# Designing an antibody Fv against a DUF4288 domain-containing protein

Target, a gammaproteobacterial DUF4288 domain-containing protein: MSNLMAVLLNGIAQLEYDRHDDLPIFHVAYLRKMDKKMDGGITLGDEKIDNPDKDQRAKFVAATLYAAMKDDNLSLSQACTTWLAENLPELKQVKFNDTEGEVEIDLVFDEDYIKQQTVNFPGIDLNK

Starting Fv, with its heavy (H:) and light (L:) chains each numbered sequentially: VH: EVQLVQSGAEVKKPGESLRISCKGSGYISSFNRISWVRQMPGKGLEWMGRINPSSSSTNYSPSFQGHVTLSADKSISTAYLQWSSLKASDTAIYYCARLSNLLISGFDSWGQGTLVTVSS VL: DIQMTQSPSSLSASVGDRVTITCRASQSIFYALNWYQQKPGKAPKLLIYAAKRLQSGVPSRFSGRLSGTDFTLTISSLQPEDFATYYCQQNGNTPWTFGQGTKVEIK

Predicted structure:
Amino acid sequence: MSNLMAVLLNGIAQLEYDRHDDLPIFHVAYLRKMDKKMDGGITLGDEKIDNPDKDQRAKFVAATLYAAMKDDNLSLSQACTTWLAENLPELKQVKFNDTEGEVEIDLVFDEDYIKQQTVNFPGIDLNK
Amino acid sequence: EVQLVQSGAEVKKPGESLRISCKGSGYISSFNRISWVRQMPGKGLEWMGRINPSSSSTNYSPSFQGHVTLSADKSISTAYLQWSSLKASDTAIYYCARLSNLLISGFDSWGQGTLVTVSS
Amino acid sequence: DIQMTQSPSSLSASVGDRVTITCRASQSIFYALNWYQQKPGKAPKLLIYAAKRLQSGVPSRFSGRLSGTDFTLTISSLQPEDFATYYCQQNGNTPWTFGQGTKVEIK
Repeated sequence: MSNLMAVLLNGIAQLEYDRHDDLPIFHVAYLRKMDKKMDGGITLGDEKIDNPDKDQRAKFVAATLYAAMKDDNLSLSQACTTWLAENLPELKQVKFNDTEGEVEIDLVFDEDYIKQQTVNFPGIDLNK
Repeated sequence: EVQLVQSGAEVKKPGESLRISCKGSGYISSFNRISWVRQMPGKGLEWMGRINPSSSSTNYSPSFQGHVTLSADKSISTAYLQWSSLKASDTAIYYCARLSNLLISGFDSWGQGTLVTVSS
Repeated sequence: DIQMTQSPSSLSASVGDRVTITCRASQSIFYALNWYQQKPGKAPKLLIYAAKRLQSGVPSRFSGRLSGTDFTLTISSLQPEDFATYYCQQNGNTPWTFGQGTKVEIK
């Protein structure tokens, strides 16, 4: 059984979140600040949403996560990953698939993340 | 397991150009996001920048922007650090180092270092 | 830029001592803090990643902790092979930065 949530870019794990880890009080405070900002409204695509519900917030946070990863903003990437894992306890994977400036975001609740390992080629004894 | 093997020590004069290399062995997507780290004699570690060999995307520390160029040839799993005009202050050991696919991981593989000596 | 303030710059300790080294980040980096060991003439070696995760093959006497923007590396019982310089490094935002290092000398 895995309590790991993962964030993947084009099939490759970028971030892992273990729900068994204690969530430090400083990080709880950060998540509350994120929610307070979203209380003031969010924009999804071209639509302004003045009182976003949890599903709308999750979409916004996932989009923010993608942008943060692309901008090498790992602090914000971690904050977004934490928010998703804590607010969506059944979430297993956040999958980003991008092609030429377009991104598809898939929130996966029904398939556990399988931790990625070194790949061995058949018929070649490079590893045991 | 990725092993990083760097080119040998160099002795140069100010104003000369230089390219040093970092060749990875091991498998597949693990030769991603190569950083270069400078260590001046008796000093600490300084991140210079990184390159993603598959996309050639670079990110430079402001301290090195314009002074060095990072490049890569993914077909031979090799990253390069290049100066067009060396200064005496470039005398240092230069390490290449790899980040794994996980973003919050540290540099889990390091080259052996390349000593560059720049003197008149 | 995120500045890393590492302390102390050096220390002397006896085999078996508990050693603590600290780094303070100038702004929030969540878990994006790594610890390295460097012995003379050698490349750095990753000890701890993600603030508190032990790298494979690293002895369990090494541990990392965080509180806000304060990070600590602890060696619970110093061994002769732990004579080295230790660096913290943040990768929460570019440019990635190292602390100035802590030289640990065995008495």

All structures and binding changes here came from a computational model assessing predicted interfaces, and none was measured.

Design 1. The swap H:I104S replaced a CDR-H3 isoleucine that rested against the target's helical residues L74 and Q78 (target residues carry no prefix). Its predicted effect on binding was favorable, and it became the current lead. The serine only grazed Q14, L15, L74 and Q78, but L:F30 gained contacts with S75 and T82. Removing bulk may have let the light chain settle closer to the helices.

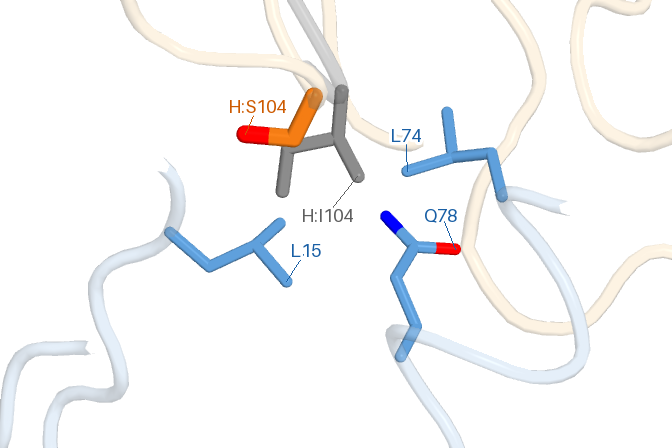
H:I104S beside L15, L74 and Q78, with the old side chain gray, the new one orange and target residues blue. Dashes in these pictures mark polar contacts in a single prediction; the text counts only contacts that most of the models share.

Design 2. H:L102H/L:I29R changed a CDR-H3 leucine lying across strand residues A13, Q14 and E16, and a CDR-L1 isoleucine that brushed S75 and Q78. With both in the sequence, predicted affinity was far lower. The histidine found no stable contact, and the arginine just reached F26 and S75. The Fv shifted, and L:Y31 met F26 while losing H27 and its backbone hydrogen bond to Q78. Either polar replacement could have been responsible.

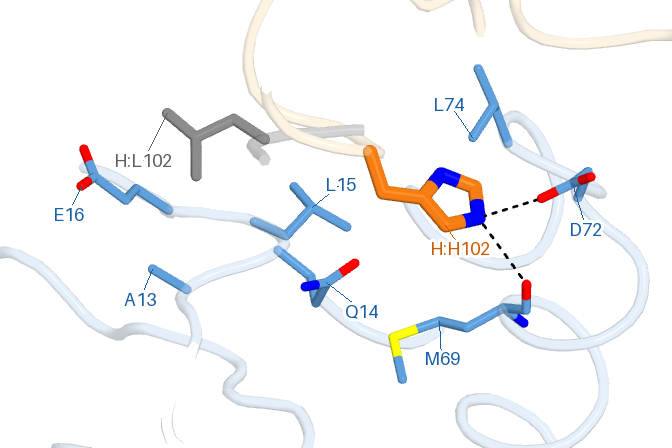
H:L102H with A13, Q14, L15, E16, M69, D72 and L74.

Design 3. H:L102A/H:L103W altered the same leucine and its neighbor, which contacted Q14 and M69 and made a backbone-to-backbone hydrogen bond with Q14. With these swaps applied, modelled binding was reduced. The alanine scarcely touched A13 and Q14. The tryptophan lay against Q14, M69, L74 and S77, but the hydrogen bond was gone, so its wider reach apparently could not offset the pair's losses along the strand.

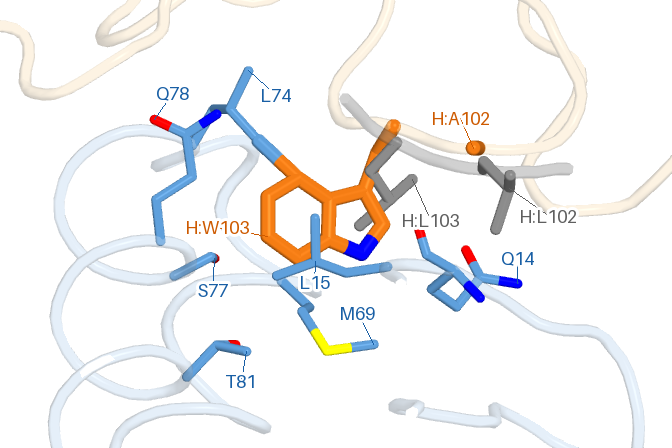
H:L102A/H:L103W near Q14, M69, L74 and S77.

Design 4. H:L102A alone shortened the side chain covering A13, Q14 and E16. This variant's predicted grip was looser than the current lead's. The alanine again only skimmed A13 and Q14, and the Fv moved. A methyl group was probably too small to cover this stretch of strand, which could also explain some or all of design 3's loss.

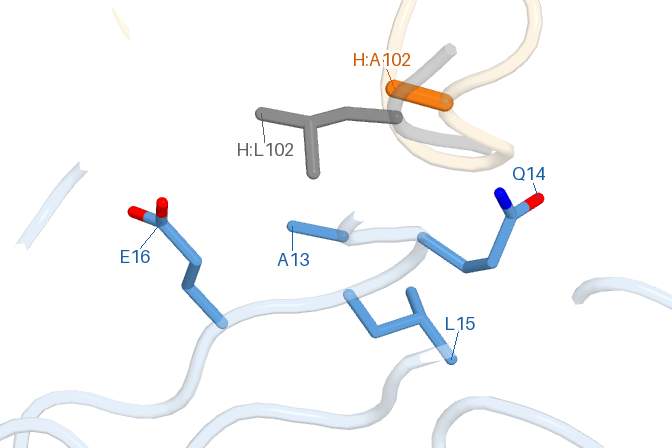
H:L102A beside A13, Q14, L15 and E16.

Design 5. H:L102T/L:G92F paired another swap of that leucine with one at a CDR-L3 glycine whose backbone hydrogen-bonded to those of L74 and S75. The variant was expected to bind more weakly than the current lead. The Fv adopted a different pose, with the threonine grazing E16, the phenylalanine grazing S75, and both hydrogen bonds missing. Such close backbone pairing may leave no room for a side chain, although the threonine could also have contributed.

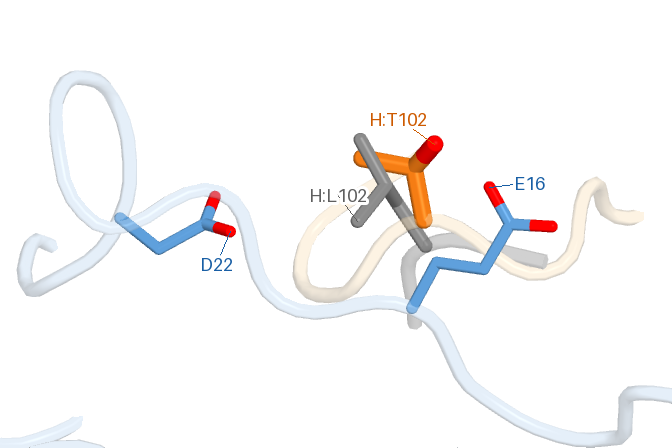
H:L102T with E16 and D22, the earlier binder superposed on the variant's pose.

Design 6. L:A32Y replaced a CDR-L1 alanine that sat against L74 and hydrogen-bonded to Q78 through its backbone. The model placed it far below the current lead. No reliable pose emerged, so the new contacts could not be read. Most likely a tyrosine ring did not fit where a methyl group had already reached the target.

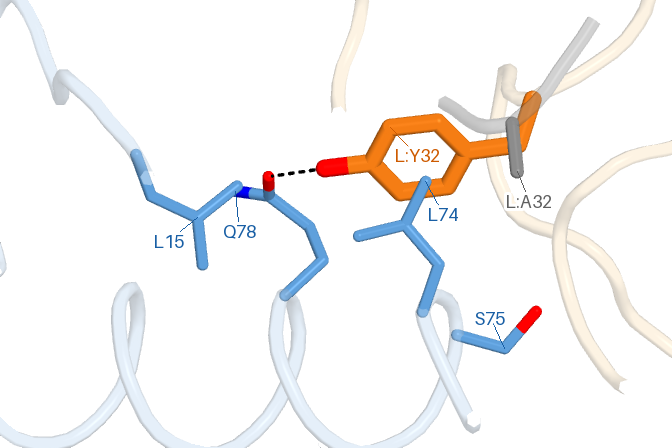
L:A32Y near L15, L74, S75 and Q78.

Design 7. H:N101V/L:G92H changed the CDR-H3 asparagine touching I12 and the glycine paired with L74 and S75. The computed effect on binding was strongly unfavorable. In a shifted pose, the valine contacted Q14 and E16 and paired with the E16 backbone, while H:L102 lost A13 and Q14 and H:L103 lost its packing against Q14. The histidine made no lasting contact. CDR-H3 seemed to have slid along the strand, and for a second time a replacement for L:G92 lacked its hydrogen bonds.

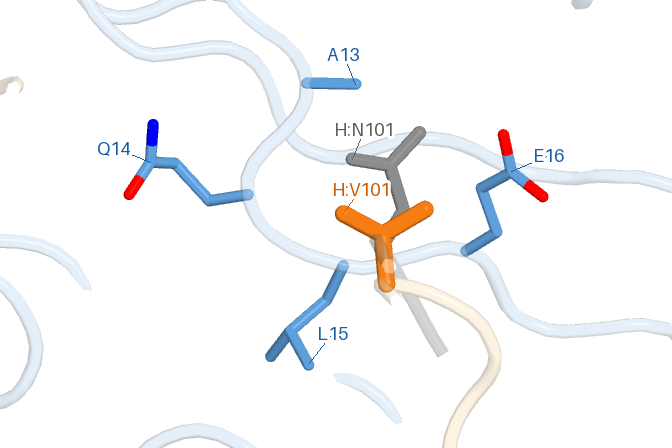
H:N101V along A13, Q14, L15 and E16, the earlier binder superposed on the variant's pose.

Design 8. H:L103F/L:F30V exchanged the leucine anchored at Q14 and M69, and the CDR-L1 phenylalanine nestled among H27, Y30, S75, Q78, A79 and T82. Once both swaps were in, predicted affinity fell steeply. The model could not place the Fv with confidence. Valine could hardly have filled the ring's broad helical site, and phenylalanine may have crowded CDR-H3, but neither swap was tested alone.

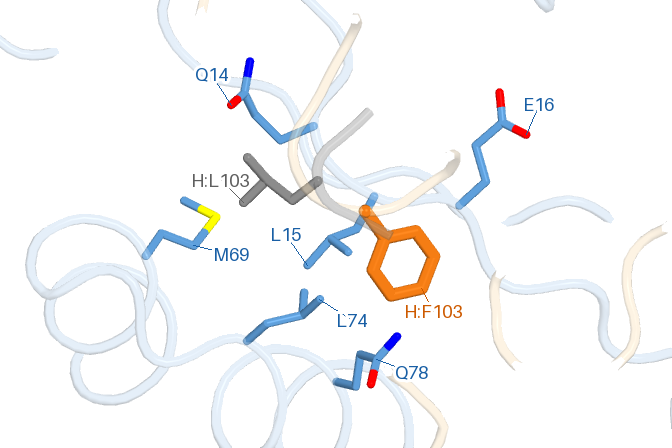
H:L103F with Q14, L15, M69 and L74, the variant superposed on the earlier pose.

Design 9. H:I28T/L:R53K changed a CDR-H1 isoleucine with no persistent target contact and a CDR-L2 arginine salt-bridged to D21. With the pair applied, modelled binding was enhanced, and this became the current lead, retaining H:I104S. The lysine kept the positive charge and the salt bridge, while the threonine lightly touched T118. These small differences did not explain the gain or show which swap supplied it.

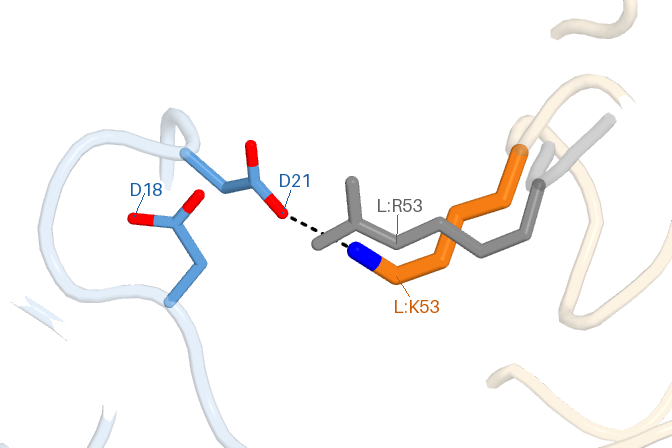
L:R53K beside D18 and D21.

Design 10. H:S30H/L:A32M replaced a CDR-H1 serine that made no regular contact and the alanine at L74 and Q78. The predicted grip was much looser than before. The histidine reached I12, the methionine contacted L74 and Q78, and L:W96 met L74. However, L:A32's backbone hydrogen bond to Q78 disappeared, as did L:Y31's, and L:F30 lost T82. Together with design 6, this suggested that bulk at L:A32 disturbs the fit of CDR-L1, though the histidine's part was unresolved.

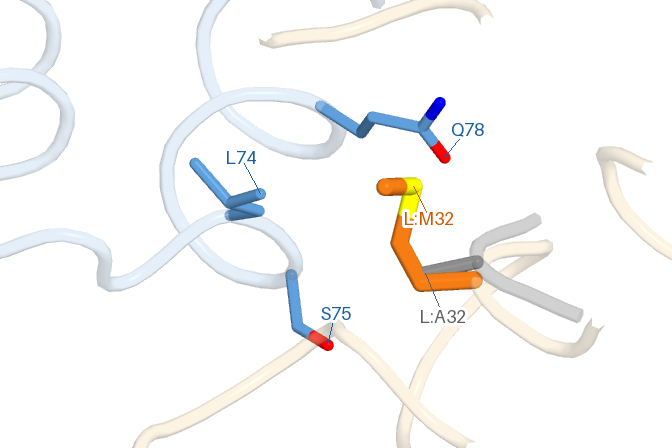
L:A32M beside L74, S75 and Q78.

Design 11. H:S54G/L:K52S swapped a CDR-H2 serine without stable target contact and a CDR-L2 lysine hydrogen-bonded to the D22 backbone. The variant was expected to bind more strongly, and it took over as the current lead. Neither new residue held onto the target. Framework residue L:L66 gained contact with P24, while L:Y31 lost a hydrogen bond to H27. A subtle resettling of the light chain may have helped, but the contacts gave no clear explanation.

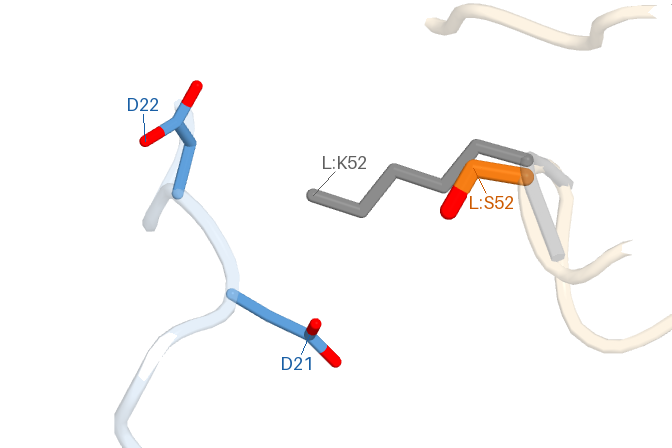
L:K52S near D21 and D22.

Design 12. H:N101I/H:L102R changed the asparagine at I12 and the leucine, which now spanned A13 through E16. The model ranked it far beneath the current lead. The pose shifted, with the isoleucine lying along A13, Q14 and E16 and the arginine forming salt bridges to D18 and D21. Both the isoleucine and H:L103 paired with the E16 backbone, and H:L103 left Q14 and M69 for Y17 and Q78. The new bonds apparently did not repay the loss of the original strand register.

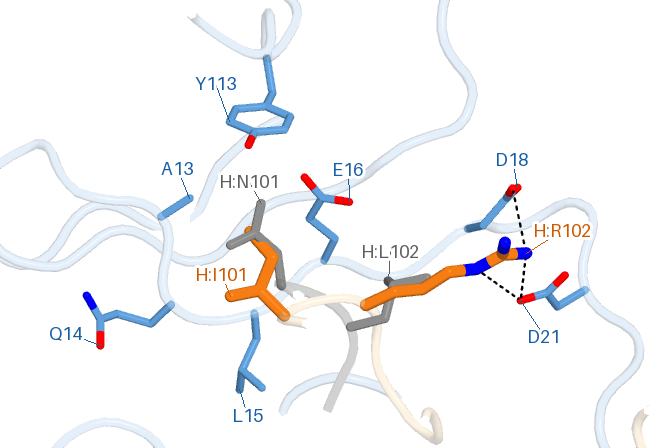
H:N101I/H:L102R with Q14, E16, D18 and D21, the earlier binder superposed on the variant's pose.

Design 13. H:N101L/H:L102F put larger hydrophobic residues at those two positions facing I12 through E16. The predicted effect on binding was markedly unfavorable. The leucine only brushed A13 and Q14, and the phenylalanine covered Q14, L15 and E16. H:S104 lost a hydrogen bond to Q78, and L:L66 lost P24. Shape therefore seemed to matter here as well as hydrophobicity.

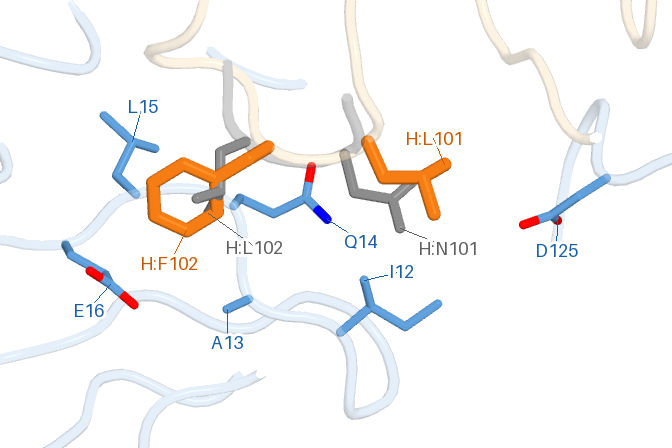
H:N101L/H:L102F along I12, A13, Q14, L15 and E16.

Design 14. L:I29G removed the CDR-L1 side chain that lightly touched S75 and Q78. With glycine there, computed affinity was much lower. The glycine grazed F26 and H27 in a shifted pose. L:F30 gained a backbone hydrogen bond to S75, but H:N101 lost I12, and H:L102 and H:L103 no longer packed against Q14. The isoleucine probably braced CDR-L1 from within, which would also fit design 2.

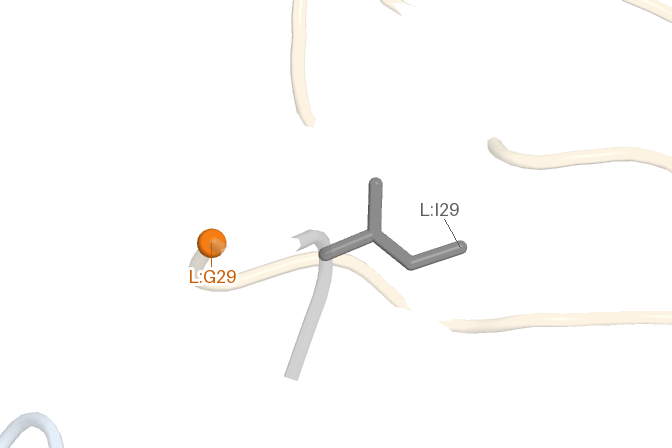
L:I29G, with the earlier binder superposed on the variant's pose and no target residue near enough to draw.

The best overall was design 11, carrying H:I28T/H:S54G/H:I104S/L:K52S/L:R53K. It had a confidently modelled interface and was predicted to bind far better than the starting Fv.

Final sequence: VH: EVQLVQSGAEVKKPGESLRISCKGSGYTSSFNRISWVRQMPGKGLEWMGRINPGSSSTNYSPSFQGHVTLSADKSISTAYLQWSSLKASDTAIYYCARLSNLLSSGFDSWGQGTLVTVSS VL: DIQMTQSPSSLSASVGDRVTITCRASQSIFYALNWYQQKPGKAPKLLIYAASKLQSGVPSRFSGRLSGTDFTLTISSLQPEDFATYYCQQNGNTPWTFGQGTKVEIK

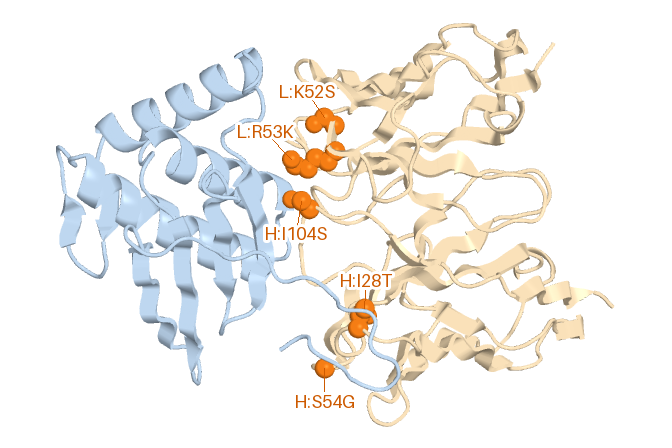
The final complex, with the target pale blue, the binder pale orange and side chains changed from the start as orange spheres.

The predictions favored a binder that holds the I12–E16 strand and the neighboring helices together. On the strand, they favored asparagine at H:N101 and leucines at H:L102 and H:L103, preserving the backbone bond to Q14. Beside them, small, polar H:S104 did better than isoleucine. On the helices, they favored the broad aromatic contact of L:F30, backbone bonds from L:Y31 and L:A32 to Q78, and glycine at L:G92 against L74 and S75, with hydrophobic L:I29 probably supporting CDR-L1. At the rim, the positive charges of H:R50 and L:K53 met D72 and D21, though neither charge was tested by removal.

The clearest things to avoid, each predicted to weaken binding in a single swap, were shrinking H:L102, enlarging L:A32 and stripping L:I29 of its side chain. Paired swaps also argued against bulk at L:G92, aromatics at H:L103 and hydrophobic replacements for H:N101. The predicted gains all came with smaller residues that left the main anchors in place.